Target, the NlpE N-terminal domain-containing protein from Thiomicrorhabdus: MKKLLLSLAVLPMIFSQAISAKEVSLKFTNLKGMSCYSTAPVGCNSDKVADTKATYFRDAKGNEKLLYQSMEYEAFPSPAEGSASFAAVESNSDKGWAVMELITLDLVNKKVSIVGARSNSIYSKPVYQLFGDIEPVM

Starting nanobody, numbered sequentially along the chain: QVQLQESGGGLVQAGGSLRLSCAASGNIDIIHSVGWYRQAPGKEREFVAAIVRSGRTYYADSVKGRFTISRDNAKNTVYLQMNSLKPEDTAVYYCASGGNDYWGQGTQVTVSS

The two are predicted to dock like this:
Amino acid sequence: MKKLLLSLAVLPMIFSQAISAKEVSLKFTNLKGMSCYSTAPVGCNSDKVADTKATYFRDAKGNEKLLYQSMEYEAFPSPAEGSASFAAVESNSDKGWAVMELITLDLVNKKVSIVGARSNSIYSKPVYQLFGDIEPVM
Amino acid sequence: QVQLQESGGGLVQAGGSLRLSCAASGNIDIIHSVGWYRQAPGKEREFVAAIVRSGRTYYADSVKGRFTISRDNAKNTVYLQMNSLKPEDTAVYYCASGGNDYWGQGTQVTVSS
Repeated sequence: MKKLLLSLAVLPMIFSQAISAKEVSLKFTNLKGMSCYSTAPVGCNSDKVADTKATYFRDAKGNEKLLYQSMEYEAFPSPAEGSASFAAVESNSDKGWAVMELITLDLVNKKVSIVGARSNSIYSKPVYQLFGDIEPVM
Repeated sequence: QVQLQESGGGLVQAGGSLRLSCAASGNIDIIHSVGWYRQAPGKEREFVAAIVRSGRTYYADSVKGRFTISRDNAKNTVYLQMNSLKPEDTAVYYCASGGNDYWGQGTQVTVSS
């Protein structure tokens, strides 16, 4: 049995505002977790990130995007009602750096998770996982 | 290492213009994504503008139509052209790499009435 996945994915108040508006501002708060290194020394440390706004919007072609920390994330299809997933991949082989980051929103429970890795040609790569809360902004 | 250096701040009369520069050095190419932020005394730091890898630009509502962000890939530099400046634009302006991993030291912009 096929489920109608479109417009009904907006049951949370925040997501409902996103459908009716061009832009929706969110605030990610209490973001903390672990960052892990593969060298010097191998291991994990606690990490936390300052509270920061994220902006959800649809572009002119209707594609859903997230702007967070001055990076643009592309939406994935989300089969679960009340959830949303975004990813960014940026790299420069000449300068030897890469960023890969997944952001998942649980709009029902007002939770955000961020998983990613960052690298450059000189330093060990941090692999990180952060969890926090979503607060609406006006 | 990676360093970001803002320049171009100063004192200007209301209605005037300034151009800020954010120059990057080191092994990280920040010309792919850069954001400008500002912080006035006693206030939280706020987003001003961003240019992302695709070249798409984003602006806070308070600066739309007055500020323009641009990028010069050859110079590894991002610019913020600020026109029609108002006293409420007075702040320290910071640039940051995408993901907010690296920050400049800030440049003061003061707009007098």

All structures and effects on binding were predicted computationally, and none was measured.

## Variant 1

D101W was predicted to be strongly unfavorable for binding to the target. Asp101, in the binder's CDR3, had formed a salt bridge with target Arg118, and with tryptophan there the binder could not be placed reliably. Loss of the negative charge, the added bulk, or both may have been responsible. The starting design remained the template.

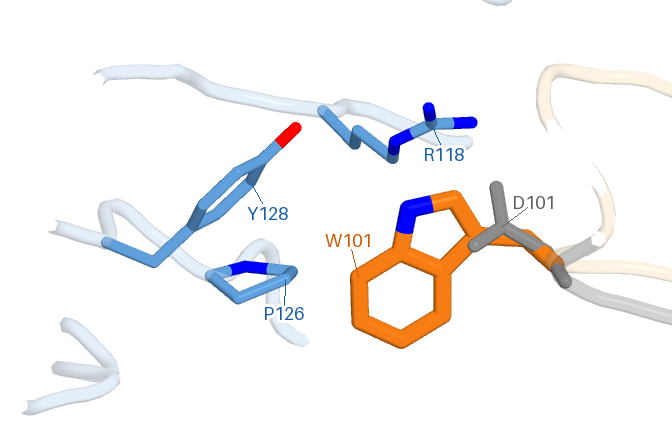
D101W near target Arg118, Pro126 and Tyr128, with the old side chain in gray, the new one in orange and target residues in blue. Dashes in these pictures mark polar contacts in a single prediction; the text follows the consensus of the predictions, so the two can differ.

## Variant 2

R56K+N100D, in CDR2 and CDR3, greatly weakened predicted binding. Binder Arg56 had paired with target Glu72 while lying near the like-charged Lys65, and binder Asn100 had rested against target Gln69. No dependable complex emerged. Lysine keeps the charge but has less reach than arginine, and aspartate adds a charge at a previously neutral contact, but the two effects could not be separated.

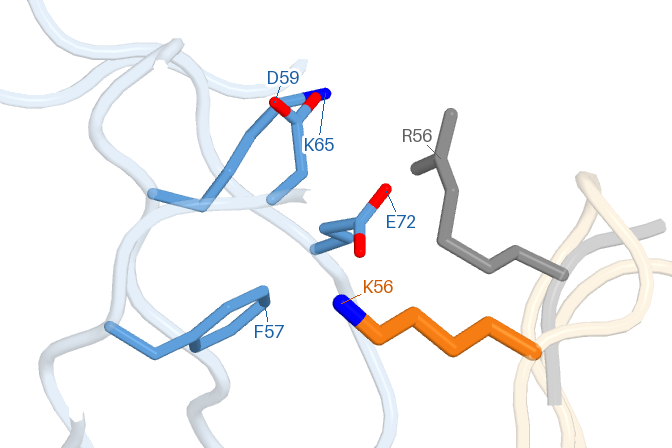
R56K beside target Phe57, Asp59, Lys65 and Glu72.

## Variant 3

The model estimated that D101F sharply diminished binding. As with tryptophan, the binder's position became uncertain once the carboxylate facing target Arg118 was gone. The similar result with a smaller ring suggested that an aromatic group could not stand in for the salt bridge.

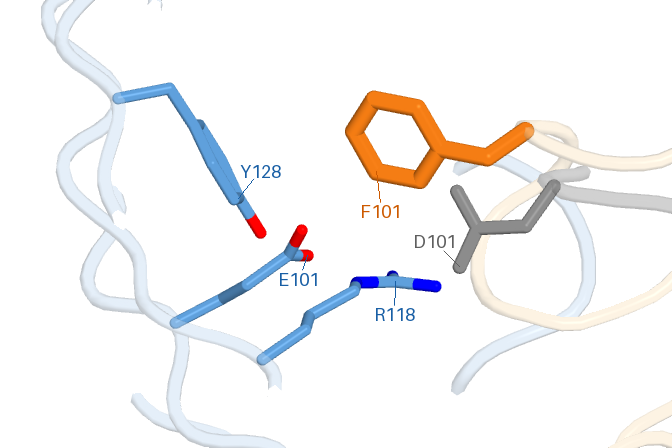
D101F in the binder, with the target's Glu101, Arg118 and Tyr128.

## Variant 4

Modeling suggested that, upon R53Y+D101E, the binder gained affinity. In CDR2, Tyr53 kept the contact that arginine had made with target Glu90, added packing against Trp97 and hydrogen-bonded to the Ser91 backbone. Binder Glu101 preserved the salt bridge to target Arg118 and, being one methylene longer, also reached the backbone and side chain of Ser124 with hydrogen bonds. Binder Val52 gained contact with target Met71. Either swap could have supplied the benefit, and both entered the template.

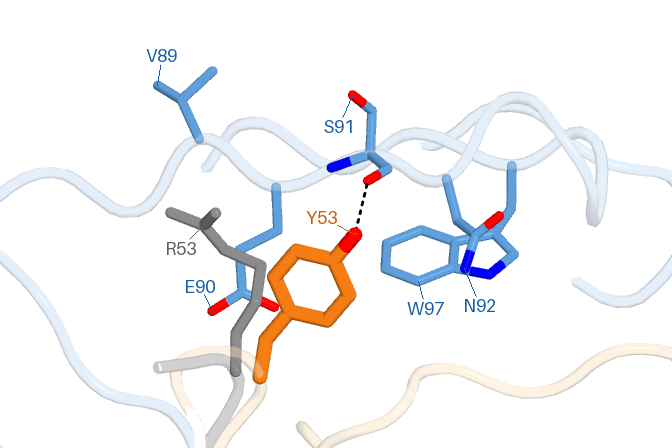
R53Y among target Glu90, Ser91, Asn92 and Trp97.

## Variant 5

For G99L, predicted binding was much lower. Gly99 in CDR3 had made a main-chain hydrogen bond to the backbone of target Gln69. Leucine instead lay against the target's Met71 and Glu101, and the binder shifted. The close approach of the two backbones probably left little room for so large a side chain.

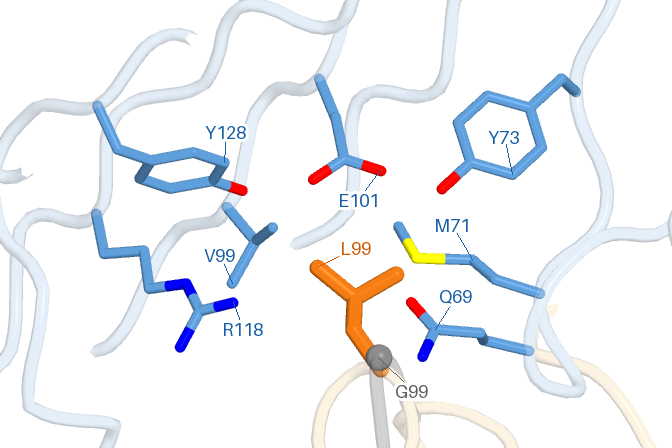
G99L with the target's Gln69, Met71, Glu101 and Arg118.

## Variant 6

I31T+H32G+Y102F amounted to a predicted gain for binding. In CDR1, Ile31 had only grazed target Trp97, whereas Thr31 hydrogen-bonded to Asn92. Gly32 gave up most of the histidine's packing against target Trp97. In CDR3, Tyr102 had contacted target Ile122 and hydrogen-bonded to its backbone, while Phe102 lay against Tyr123. Binder Val2 also gained packing and a backbone hydrogen bond with target Tyr123, and binder Ser33 met target Met71. The smaller CDR1 residues may have let the loop settle better, although no swap was isolated. All three were carried forward.

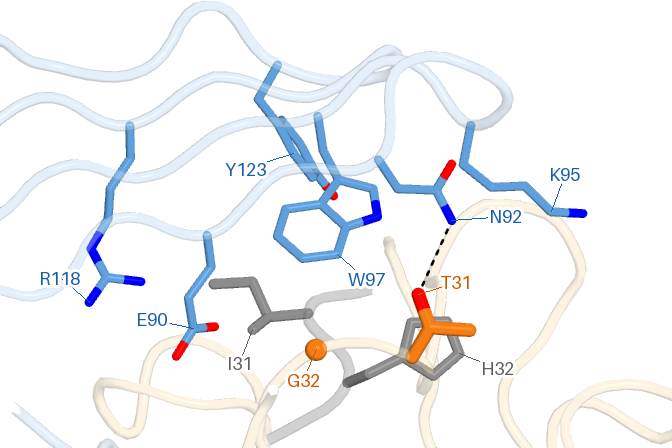
H32G and I31T near target Glu90, Asn92 and Trp97.

## Variant 7

G35N+Y53H was computed to be highly unfavorable, and it yielded no trustworthy binding mode. Gly35 in CDR1 had lain at the edge of contact with target Ser70, where asparagine may not have fitted. Histidine, shorter than tyrosine, may also have fallen short of the target's Ser91 backbone.

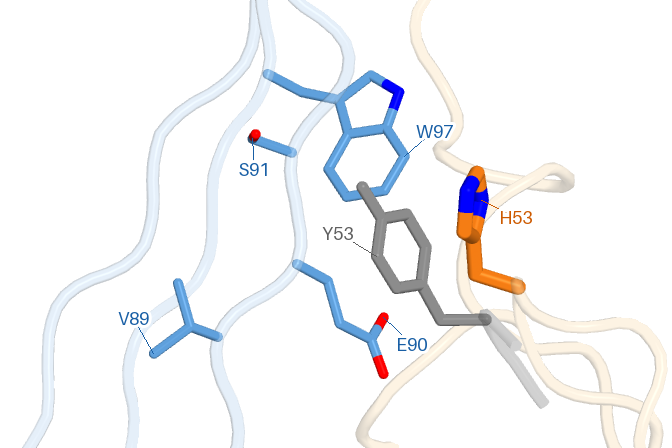
Y53H overlaid on the template's pose, with target Val89, Glu90, Ser91 and Trp97.

## Variant 8

T31S+V52N, in CDR1 and CDR2, markedly weakened modeled binding. Ser31 retained the hydrogen bond to target Asn92, but Asn52 scarcely reached Glu72, against which valine had packed. Binder Val2 also lost its contacts with target Ile122 and Tyr123. Replacing the nonpolar valine with an amide seemed the likelier cause, though it was not tested alone.

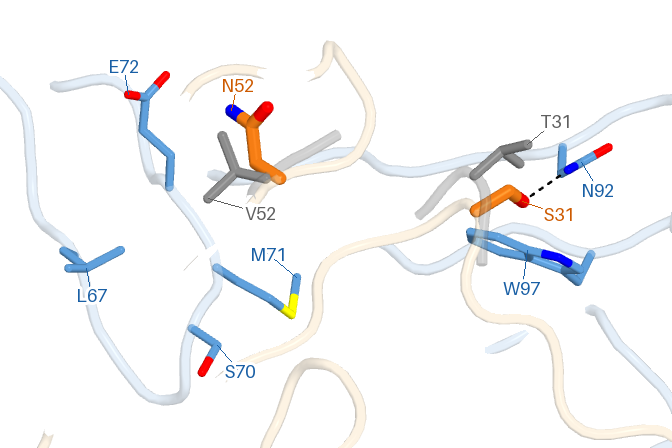
V52N and T31S with target Met71, Glu72, Asn92 and Trp97.

## Variant 9

By the model's estimate, A50L+Y53F+Y58D severely diminished binding, leaving the complex poorly defined. All three swaps lay in CDR2. Leucine added bulk where Ala50 had sat against target Ser70, and Phe53 lacked a hydroxyl to offer the Ser91 backbone. Tyr58 had covered target Phe57, Leu67 and Glu72 and hydrogen-bonded to the last, so aspartate both removed a ring and risked charge repulsion. Any of these could have contributed.

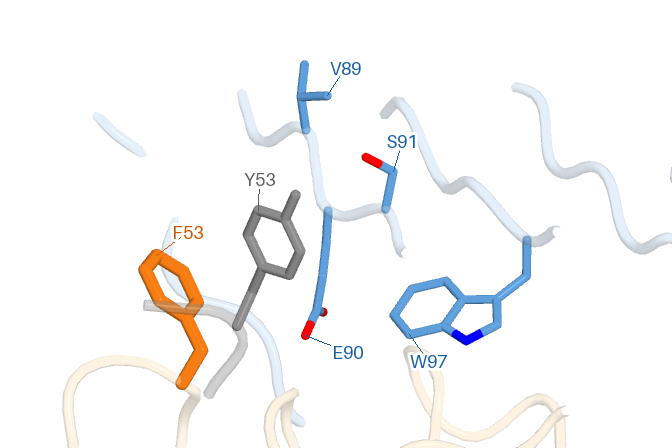
Y53F beside target Val89, Glu90, Ser91 and Trp97.

## Variant 10

Upon N27Y+V52A+F102R, the binder was predicted to lose much of its affinity. Asn27 in CDR1, Val52 in CDR2 and Phe102 in CDR3 had contacted target Ile122, Glu72 and Tyr123, respectively. The swaps enlarged the first side chain, trimmed the second and made the third cationic. Without a reliable structure, the loss could not be traced to one site.

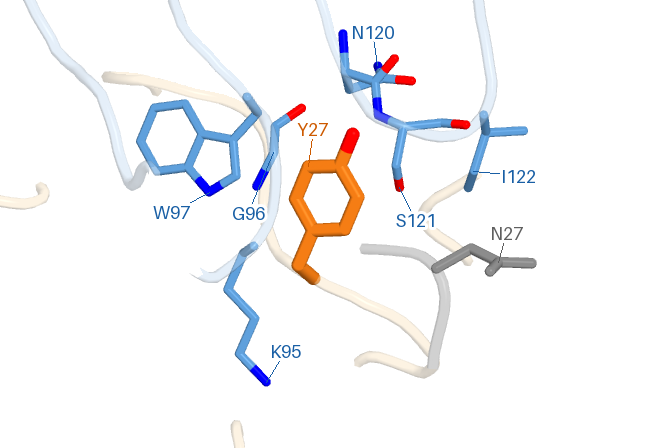
N27Y overlaid on the template's pose, near target Lys95, Trp97 and Ile122.

## Variant 11

For V34M, computed binding was higher, and the swap joined the template. The contacts did not explain the gain, since valine and methionine at this CDR1 position both merely brushed target Ser70. Binder Val2 lost its contacts with target Ile122 and Tyr123, as in variant 8, which suggested that they were dispensable.

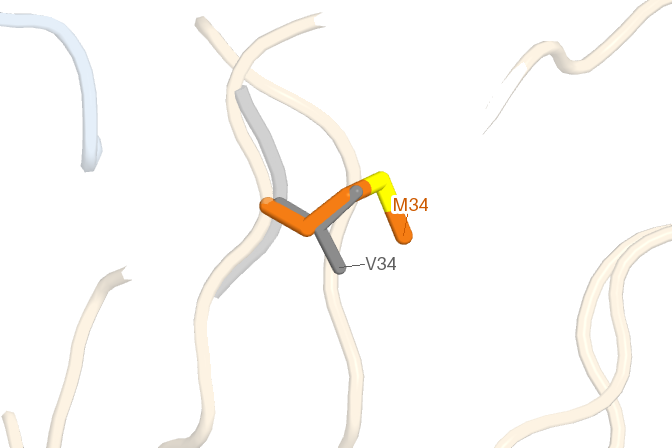
V34M, with no target residue close enough to be drawn.

## Variant 12

M34V+Y53R+E101D, which restored three starting residues, represented a large predicted loss for binding. Val34 remained marginal to target Ser70. Arg53 kept the hydrogen bond to the target's Ser91 backbone but lacked the tyrosine's packing against Glu90 and Ser91. Asp101 still paired with target Arg118 and now packed against it, and binder Asp29 gained packing with target Lys95. The missing ring was a plausible cause, but the modest contact changes did not fully account for the size of the loss.

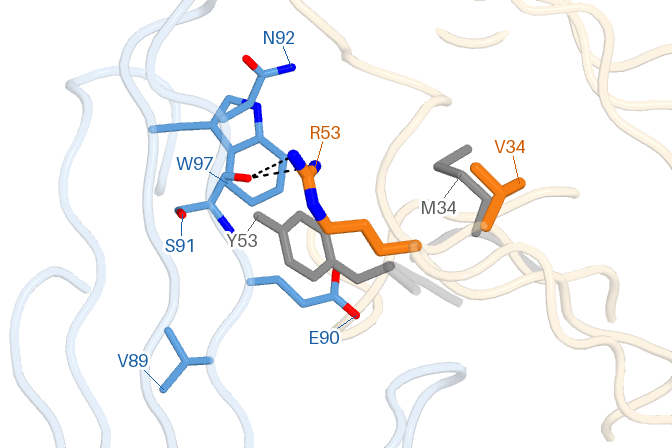
Y53R and M34V, with target Glu90, Ser91, Asn92 and Trp97.

## Variant 13

D29Q+Y58S was predicted to be very unfavorable, and no credible placement was found. Asp29 in CDR1 had formed a salt bridge with target Lys95, hydrogen-bonded to Asn92 and Trp97, and packed against the latter. Glutamine removed that charge, while Ser58 was presumably too small to span target Phe57, Leu67 and Glu72 as tyrosine had.

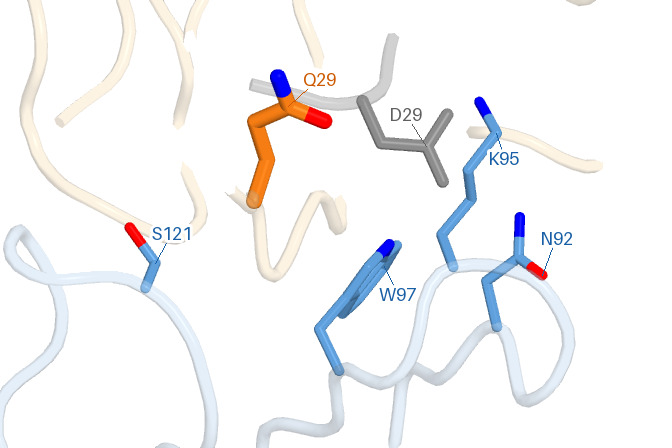
D29Q overlaid on the template's pose, with target Asn92, Lys95 and Trp97.

## Variant 14

Y58R+G98E, in CDR2 and CDR3, substantially weakened predicted binding and left the binder's orientation unresolved. Arg58 replaced an aromatic contact with a positive charge near target Phe57, Leu67 and Lys65. Gly98 had lightly touched target Gln69, Met71 and Arg118, and glutamate may have crowded that space despite the nearby arginine. Neither swap was examined separately.

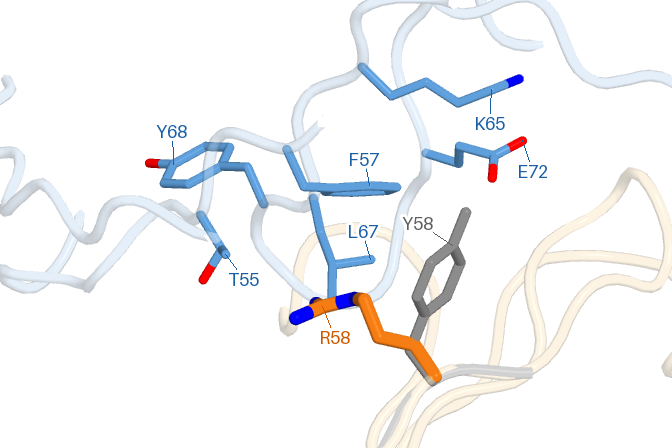
Y58R overlaid on the template's pose, among target Phe57, Lys65, Leu67 and Glu72.

## Variant 15

The model indicated that D29Y+S33I+E101Y greatly diminished binding, and it gave no reliable complex. The tyrosines removed the acidic partners of target Lys95 and Arg118. Ser33 in CDR1 had contacted target Met71 and hydrogen-bonded to Glu90 through both its backbone and its hydroxyl, a group that isoleucine lacks. The combined loss of polar pairings was a likely explanation.

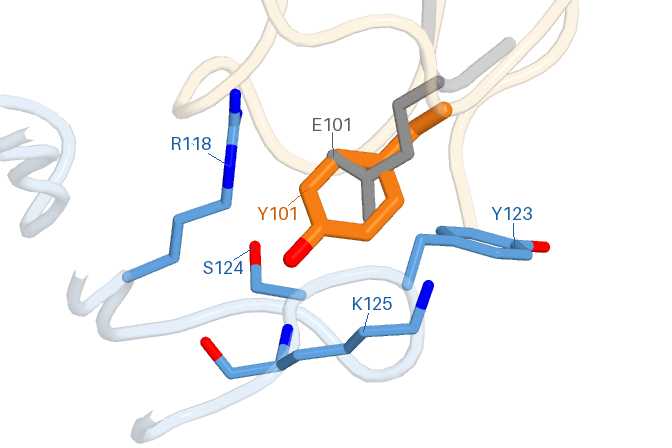
E101Y overlaid on the template's pose, near target Arg118, Tyr123, Ser124 and Lys125.

## Variant 16

Modeling suggested that, upon D29Q alone, the binder lost affinity. Gln29 still rested against target Trp97 but made neither the salt bridge to Lys95 nor the hydrogen bonds to Asn92 and Trp97, which pointed to a preference for the carboxylate. The loss was smaller than in variant 13, implying that Y58S had carried a cost of its own.

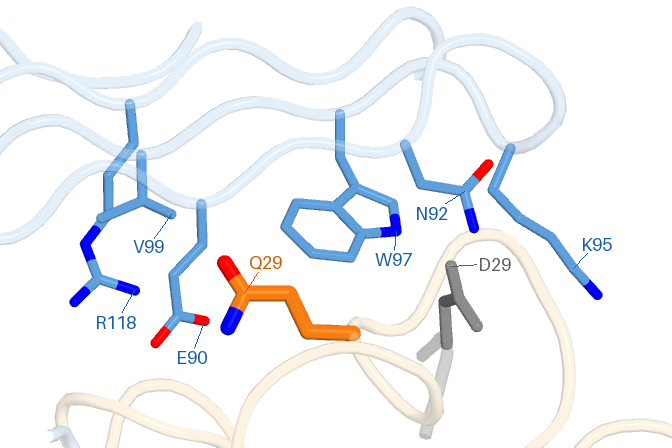
D29Q beside target Asn92, Lys95 and Trp97.

## Final design and target preferences

The best design was variant 11, which carried I31T+H32G+V34M+R53Y+D101E+Y102F and was predicted to bind far better than the starting nanobody, with a confidently modeled interface.

Final sequence: QVQLQESGGGLVQAGGSLRLSCAASGNIDITGSMGWYRQAPGKEREFVAAIVYSGRTYYADSVKGRFTISRDNAKNTVYLQMNSLKPEDTAVYYCASGGNEFWGQGTQVTVSS

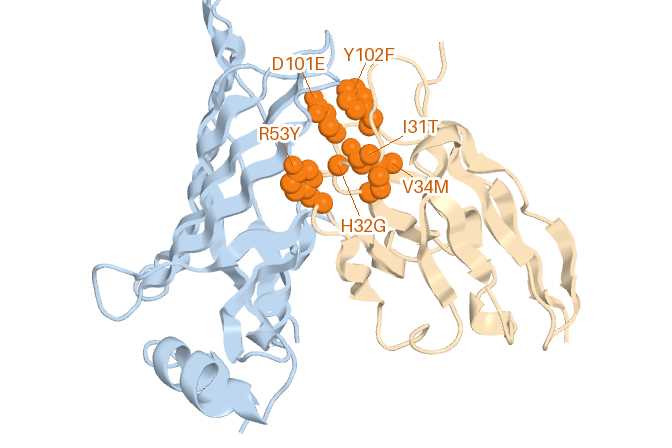
The final complex, with the target in pale blue, the binder in pale orange and side chains that differ from the start as orange spheres.

The predictions favored acidic binder residues opposite two basic target sites: aspartate at 29 for Lys95 and its neighbors Asn92 and Trp97, and a carboxylate at 101 (glutamate in the best design) for Arg118. In CDR2 they favored tyrosines, which combine packing with hydrogen bonding, at 53 against target Glu90 and Ser91 and at 58 against Phe57, Leu67 and Glu72. Binder Val52 and Arg56 added packing and a salt bridge at target Glu72.

Small residues suited the close approach to target Gln69, Ser70 and Met71, namely Gly99 and, on the weaker evidence of combined swaps, Ser33, Gly35, Ala50 and Gly98. Binder Thr31, Gly32 and Phe102 were favored as a group, and Met34 for no evident interfacial reason. Framework Tyr37 and Phe47 contacted target Ser70 and Leu67 but were never varied. The predictions argued against neutralizing binder positions 29 or 101, replacing either CDR2 tyrosine at 53 or 58, and adding bulk where the two backbones met.